Substitutions in a nanobody against a response regulatory domain

A tyrosine, set in a loop between a pair of glycines and a proline, was the most distinctive residue of the site. It belonged to the target, a response regulatory domain-containing protein from Gammaproteobacteria. The site also took in strand valines, basic residues on helices and a largely polar loop. Every structure and effect reported here was computed rather than measured.

Target sequence: MSDVAPTLLAIVELGGYPNLTPLYRSLGFEVEVVASQRKAQAALKRRIPDVIVAEYNFQSDFRDRTSNLETLMARLQRHPEVKVICFYQSEYRHKLDAMTARFPVFEAIAFPIEPARVEAALRRAVTPSD

Starting nanobody: QVQLVESGGGLVQPGGSLRLSCAASGFDFDDYAMNWVRQPPGKGLEWVSAINDDGGYIYYADSVEGRFTIIRDNDKKMVYLQMTSLKTEDTAVYYCARVNIDEDSIGDFYIIPEGQGTQVTVSS

This is the structural model for those sequences.
């Protein structure tokens, strides 16, 4: 167990789930919450967190079929130690699977978001890997 | 202080159109996704639509997709909801909302209405 509190960046873009900050702090994380990908990019320039909790949001527009998470994961290529947990809607699972084949995430959690599932994932995220 | 002022509601017939406006102040509007939520009579809040901070990602509830269009104008700090093909089940008070991450005001959920809303009534 590290003497330094683990850090968590929560990127709450659409926010269709319970306020999880009290849970994160109860698990011992130092928490930063941002409300946009732009703010998330700025936060990453200042400090690389141990864990990122993010939303997978997929927009099917006519000219660009990328996701918000794909952009984030491309930024994180230089930081493979960062554990990304993403929240997704089941109807977009096939799109998420295609993205994670290129950019693996630590764990993906389907809506509706239950705090207990998030807690279990976070406990695994801070456990040393084999 | 965060202020969100909704306007543009009214009484319309089924099949009609209406455009709602939301004027935002008191926060860095350009850095937030904006949402429309609605409260039908005697019911809880129902999410309607969202648009991310720069307008690159737009989302709709299934019940309104194809009929409603969300638009934002970051220069004017405005969000709009263009509604067409209105149905009686669209009758509700409509609120715009941002994600609330402020520790002093956040409750159990990130999205809460902060303004008074604007009434939309669809009735023949």
């Amino acid at each position: 167990m590290s003497d330094v509190a683990p850090t968590l960046l929560a990127i709450v873009e659409l926010g269709g789930y319970p306020n999880l900050t009290p849970l994160y702090r109860s698990l011992g994380f130092e928490v930063e919450v941002v409300a946009s990908q732009r703010k998330a990019q700025a936060a990453l320039k200042r400090r690389i967190p141990d864990v990122i909790v993010a939303e997978y949001n997929f927009q099917s527009d006519f000219r660009d079929r990328t996701s918000n998470l794909e952009t984030l994961m491309a930024r994180l290529q230089r930081h493979p130690e960062v554990k990304v947990i993403c929240f997704y809607q089941s109807e977009y699972r096939h799109k998420l699977d295609a993205m994670t084949a290129r950019f693996p995430v630590f764990e993906a959690i389907a809506f509706p978001i239950e705090p207990a599932r998030v807690e279990a994932a976070l406990r695994r995220a801070v456990t040393p890997s084999d | 202080q965060v202020q969100l002022v909704e306007s543009g509601g009214g009484l319309v017939q089924p099949g009609g159109s209406l455009r709602l406006s939301c004027a935002a102040s008191g926060f860095d509007f350009d850095d937030y996704a904006m949402n429309w939520v609605r409260q039908p009579p005697g019911k809880g809040l129902e999410w309607v639509s969202a648009i991310n901070d720069d307008g690159g990602y737009i989302y709709y509830a299934d019940s309104v997709e194809g009929r409603f269009t969300i638009i934002r104008d970051n220069d004017k700090k405005m969000v709009y909801l263009q509604m067409t093909s209105l149905k009686t089940e669209d009758t509700a008070v409509y609120y715009c909302a941002r994600v609330n991450i402020d520790e002093d005001s956040i409750g159990d959920f990130y999205i809460i209405p902060e303004g008074q809303g604007t009434q939309v009534t669809v009735s023949s």

Residues were numbered sequentially along each chain, not by an antibody convention. In the starting model, the binder's Asp31, Asp53 and Glu103 formed salt bridges with the target's Lys39, Arg38 and Arg25, respectively. Binder Tyr57 and Tyr59 lay along the target loop running from Asn57 to Asn68. The binder's long third loop, CDR3, covered the strand valines and the loop around target Tyr17.

Round 1 tested D53P in the binder's second loop, CDR2, and predicted binding was weaker. Asp53 had rested against target Ser36 and paired its charge with target Arg38. Proline, which has no charge to offer, only grazed Ser36, and the hydrogen bond from the backbone of binder Asp30 to Arg38 also disappeared. Binder Tyr57 and Tyr59 gained hydrogen bonds to the target backbone, but these apparently did not make up for the loss at Arg38. The starting design remained the parent sequence.

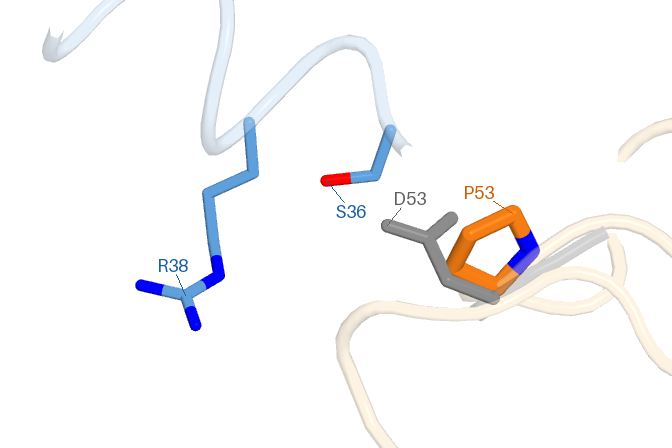
D53P is shown with the old side chain in gray, the new one in orange and target Ser36 and Arg38 in blue. Dashes in these pictures mark polar contacts in a single prediction; the text counts only contacts that most of the models share.

In round 2, G56Q/Y59E came out behind in the prediction. Binder Gly56 had only brushed target Gln59, whereas the ring of binder Tyr59 had lain against target Leu14, Asn57 and Phe58. Neither new residue could be placed reliably. Putting a carboxylate where a ring had covered leucine and phenylalanine was a plausible cause, though its effect could not be separated from that of replacing the glycine. Both substitutions were dropped.

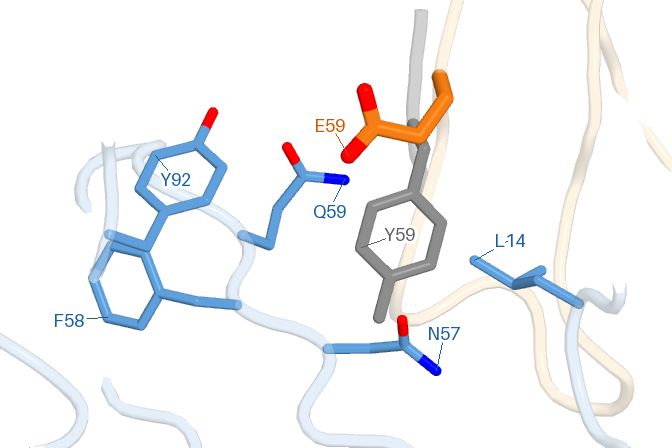
Y59E is shown with target Leu14, Asn57, Phe58, Gln59 and Tyr92.

G56R/D108N, in round 3, left predicted binding about the same. The long side chain of binder Arg56 reached toward target Gln59, Arg63, Thr66 and Asn68 but made only glancing contact. In CDR3, Asn108 kept the backbone-to-backbone hydrogen bond that Asp108 had made with target Asn19, a bond that does not directly involve the side chain. Binder Tyr57 gained contact with target Asn57 and Phe58, while binder Asp53 lost contact with target Ser36. The parent sequence stayed as it was.

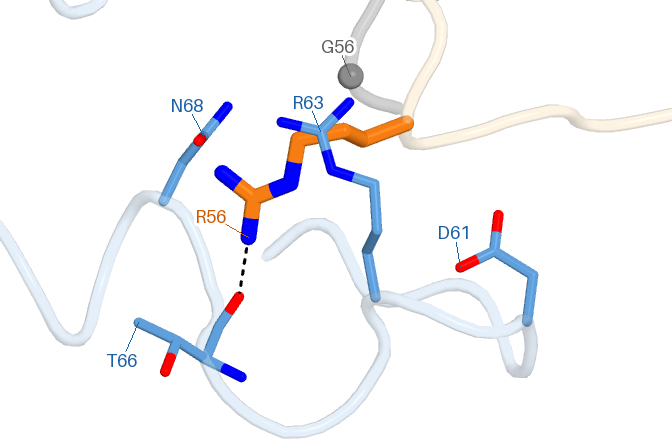
G56R is shown with target Asp61, Arg63, Thr66 and Asn68.

Round 4 introduced F109Y in CDR3, which was expected to enhance affinity. Phe109 had leaned on target Tyr17 and Pro18. Tyrosine kept only the Pro18 contact, and binder Asp53 drew away from target Ser36, so the contacts did not explain the gain. A more polar ring may simply have suited this spot. F109Y was carried into the parent sequence.

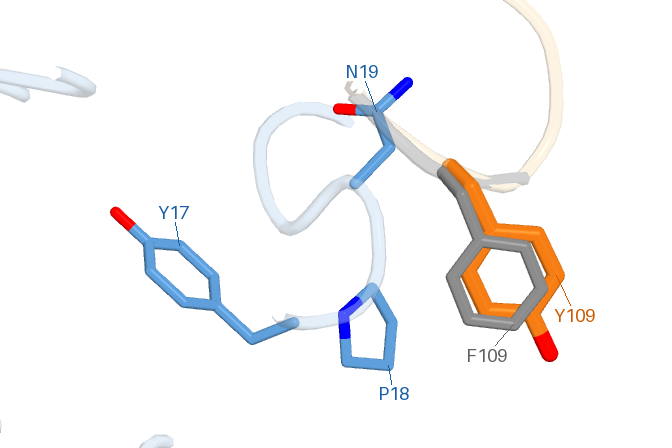
F109Y is shown with target Tyr17, Pro18 and Asn19.

With I101T/Y110F in round 5, predicted binding was much weaker. Binder Ile101 had spanned target Val33, Val34 and Ala35, and the smaller, more polar threonine reached only Val33. Binder Tyr110 had nestled among target Val12, Gly15, Tyr17, Pro18 and Asn19, with a hydrogen bond to the backbone of Leu20. Phenylalanine, lacking the hydroxyl, lost that bond along with the Gly15 and Pro18 contacts. Binder Ile58 also lost its backbone bond to target Gln59, and binder Val99 its contact with target Leu14. Either substitution could have been costly, and neither was kept.

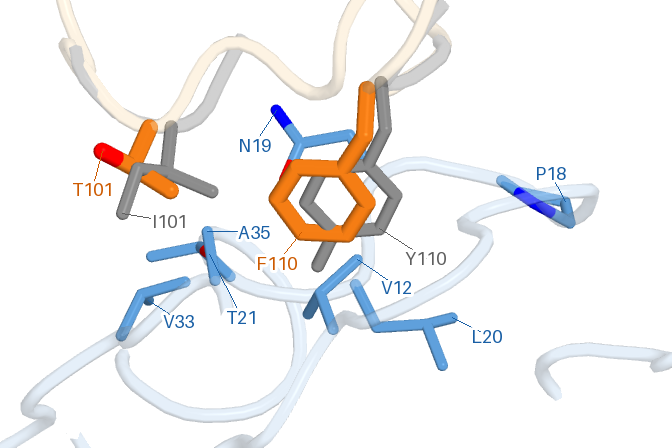
Y110F and I101T are shown with target Val12, Pro18, Asn19, Leu20, Thr21, Val33 and Ala35.

Round 6 tried I58T, at the end of CDR2, with essentially no change in the prediction. Threonine preserved the hydrogen bond from the Ile58 backbone to target Gln59 and added a main-chain bond with target Ser60. The position engaged the target through its backbone, which probably explained why the side chain mattered little. The parent sequence retained isoleucine.

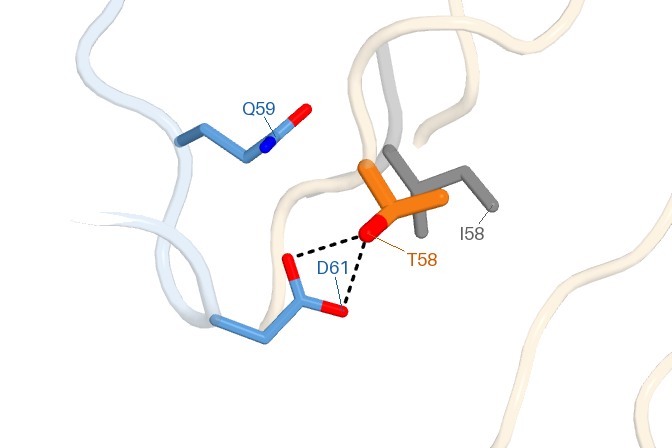
I58T is shown with target Gln59 and Asp61.

In round 7, Y109N came out level with the parent sequence in the prediction. The binder's ring had rested on target Pro18, whereas asparagine merely skimmed Tyr17, Pro18 and Asn19, and binder Val99 lost contact with target Val12. Taken with round 4, this suggested that polarity was welcome at position 109 and that a ring was not essential. Tyr109 stayed.

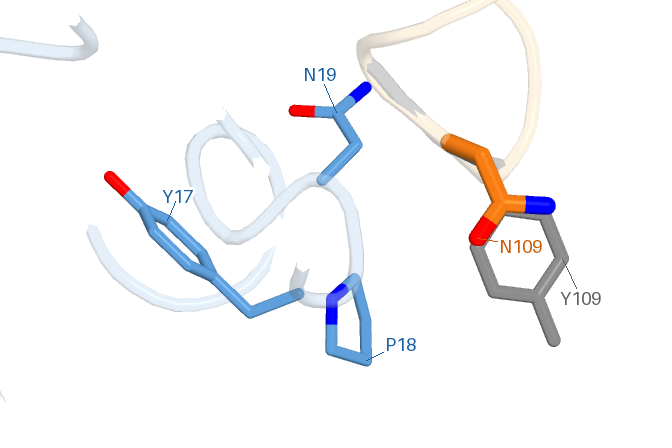
Y109N is shown with target Tyr17, Pro18 and Asn19.

Round 8 brought Y109S/Y110T, which came out ahead in the prediction. Binder Ser109 gave up the contact with target Pro18 and sat loosely near Gly16 and Tyr17. Binder Thr110 exchanged the tyrosine's broad contacts and its bond to target Leu20 for a side-chain hydrogen bond to the backbone of target Gly16 and a main-chain bond with Tyr17. Elsewhere, binder Ile101 traded target Val34 and Ala35 for Val12, binder Asp53 regained target Ser36, and binder Ile106 left target Asn19. A short hydroxyl-bearing residue may have let CDR3 pair more closely with the target loop's backbone, although neither substitution was tested alone. Both entered the parent sequence.

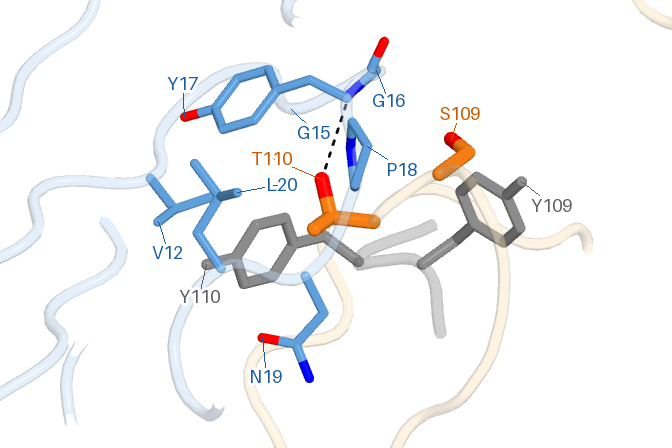
Y110T and Y109S are shown with target Val12, Gly15, Gly16, Tyr17, Pro18, Asn19 and Leu20.

For I58T/D108N, in round 9, predicted affinity hardly moved. In the new parent sequence, the backbone of binder Ile58 bonded to both target Gln59 and Ser60, and threonine swapped the Ser60 bond for a side-chain bond to Gln59. Binder Asp108 had by now only a light touch on target Tyr17 and Pro18, and asparagine restored the main-chain bond with Asn19. These rearranged hydrogen bonds brought no evident net benefit, and the pair was not retained.

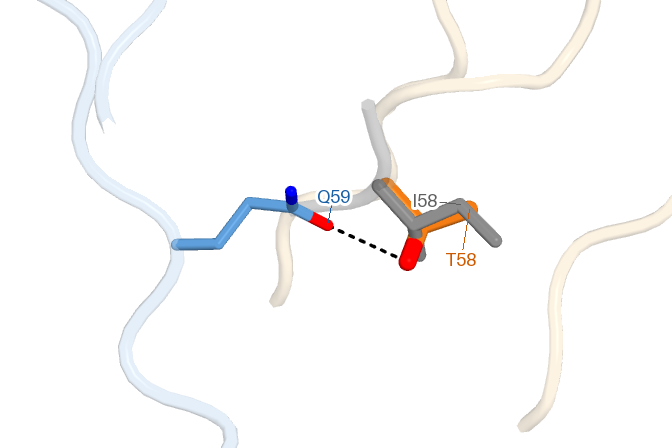
I58T is shown with target Gln59.

Round 10 combined I58T/I106S and was also neutral in the prediction. Binder Thr58 kept the backbone bond to target Gln59, lost the one with Ser60 and this time bonded to Asp61. Binder Ile106 had made no consistent contact, and serine only brushed target Asn19 and Pro22, as might be expected at the rim of an interface. The parent sequence was unchanged.

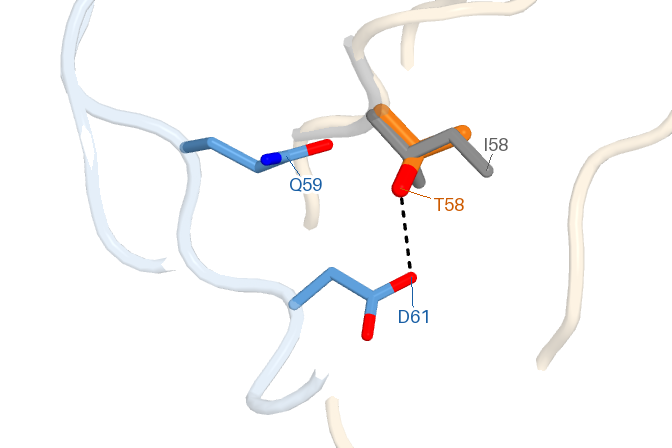
I58T is shown beside target Gln59 and Asp61.

T110V, in round 11, was expected to reduce affinity sharply. Valine has nearly the shape of threonine, with a methyl in place of the hydroxyl, so this was a clean test of that group. The binder lost both the side-chain bond to the target's Gly16 backbone and the main-chain bond with Tyr17, leaving Val110 in faint contact with Tyr17. Binder Ile101 regained target Val34, to little avail. The hydroxyl appeared to hold this stretch of CDR3 against the target loop, a reading consistent with round 5, where its removal from tyrosine had accompanied a large loss. Thr110 was kept.

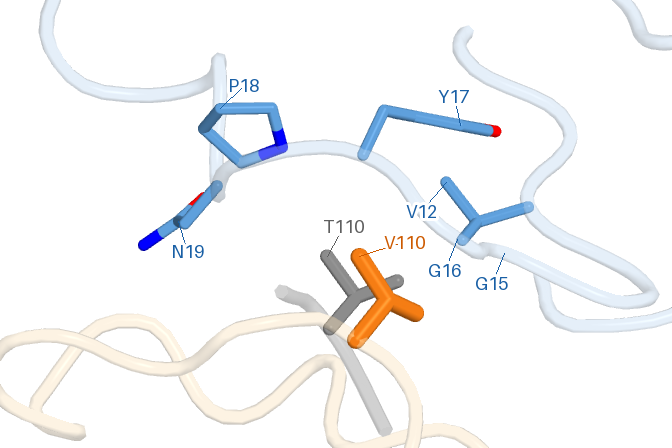
T110V is shown with target Val12, Gly15, Gly16, Tyr17, Pro18 and Asn19.

In round 12, I58T/D108Y fell behind in the prediction. Binder Thr58 held the backbone bond to target Gln59 but not the one with Ser60. Binder Tyr108 replaced the aspartate's light contacts with a main-chain bond to target Asn19, and binder Thr110 gained contact with target Val12. The contacts gave no clear reason for the decline. Since I58T had been tolerated in earlier rounds, the bulky ring at 108 was the likelier cause. Neither substitution went forward.

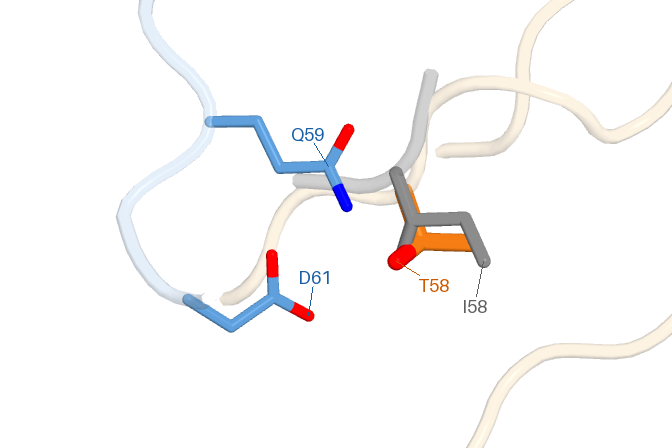
I58T is shown near target Gln59 and Asp61.

Round 13 tested V99I/D102S in CDR3, and predicted binding weakened. Binder Val99 had sat against target Val12 and Leu14, and the larger isoleucine reached Glu13 and Ala35 as well. Binder Ser102 made a backbone hydrogen bond to target Asn19, which Asp102 had scarcely reached. The added contacts did not account for the result. Isoleucine may have crowded a space that fitted valine, or the aspartate's charge may have been useful. The pair was discarded.

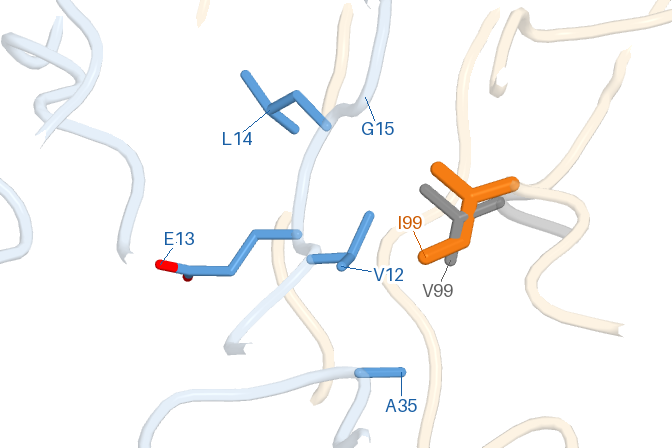
V99I is shown with target Val12, Glu13, Leu14, Gly15 and Ala35.

With S109Y/I112D in round 14, predicted binding was stronger. Where serine had hovered near target Gly16 and Tyr17, binder Tyr109 settled against Tyr17 and Pro18, both good partners for an aromatic ring. Binder Ile101 recovered target Val34 and Ala35, and binder Thr110 gained target Val12. Position 112, near the end of CDR3, had no lasting target contact with either side chain. The restored ring was the visible explanation, but the aspartate could have contributed through loop shape or overall charge. Both joined the parent sequence.

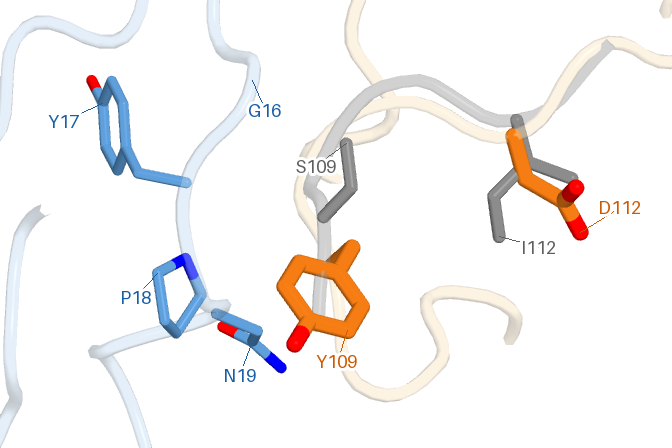
S109Y and I112D are shown with target Gly16, Tyr17, Pro18 and Asn19.

Round 15 placed D30G in the binder's first loop, and it came out far behind in the prediction. Glycine kept the backbone hydrogen bond to target Arg38, so the local contact did not explain the loss. Farther away, binder Ala50 lost target Leu14, and binder Val99 lost both Val12 and Leu14, while binder Tyr57, Gly107 and Asp108 gained interactions with target Ser67, Asn19 and Tyr17, respectively. Removing a negative charge near Arg38, or making the loop more flexible, may have shifted how the nanobody sat. Asp30 was retained.

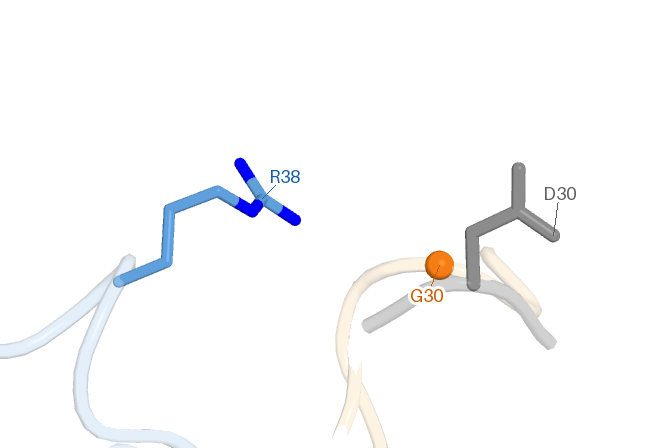
D30G is shown with target Arg38.

The best design overall was the one from round 14. It differed from the start by F109Y/Y110T/I112D, its interface was modelled with confidence, and its predicted binding was far stronger than that of the starting nanobody.

Final sequence: QVQLVESGGGLVQPGGSLRLSCAASGFDFDDYAMNWVRQPPGKGLEWVSAINDDGGYIYYADSVEGRFTIIRDNDKKMVYLQMTSLKTEDTAVYYCARVNIDEDSIGDYTIDPEGQGTQVTVSS

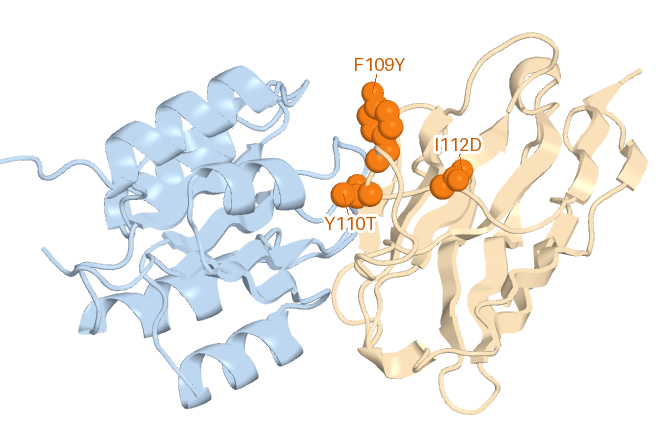
The whole final complex is shown with the target in pale blue, the binder in pale orange and the side chains that differ from the start as orange spheres.

For this target, the predictions favored a binder that hydrogen-bonded to the backbone of the loop from Gly16 to Asn19. The clearest preference was for a hydroxyl at binder position 110, supplied in the best design by threonine. Beside it, binder Tyr109 covered target Tyr17 and Pro18, though smaller polar residues were tolerated there. The predictions also favored aspartates at binder positions 30 and 53, facing target Arg38. The salt bridges from binder Asp31 and Glu103 were present in the final model but were never tested.

On the less certain evidence of paired substitutions, the predictions favored binder Val99 and Ile101 over the target's nonpolar patch of Val12, Leu14 and Val33 to Ala35, and binder Tyr59 against target Leu14 and Phe58. Binder positions 58 and 106 appeared permissive, and Asp112 was part of the best design without steady target contact. The substitutions to avoid were valine at 110, glycine at 30 and proline at 53, and more tentatively a charge at 59, a polar residue at 101, phenylalanine at 110 or extra bulk at 99 or 108.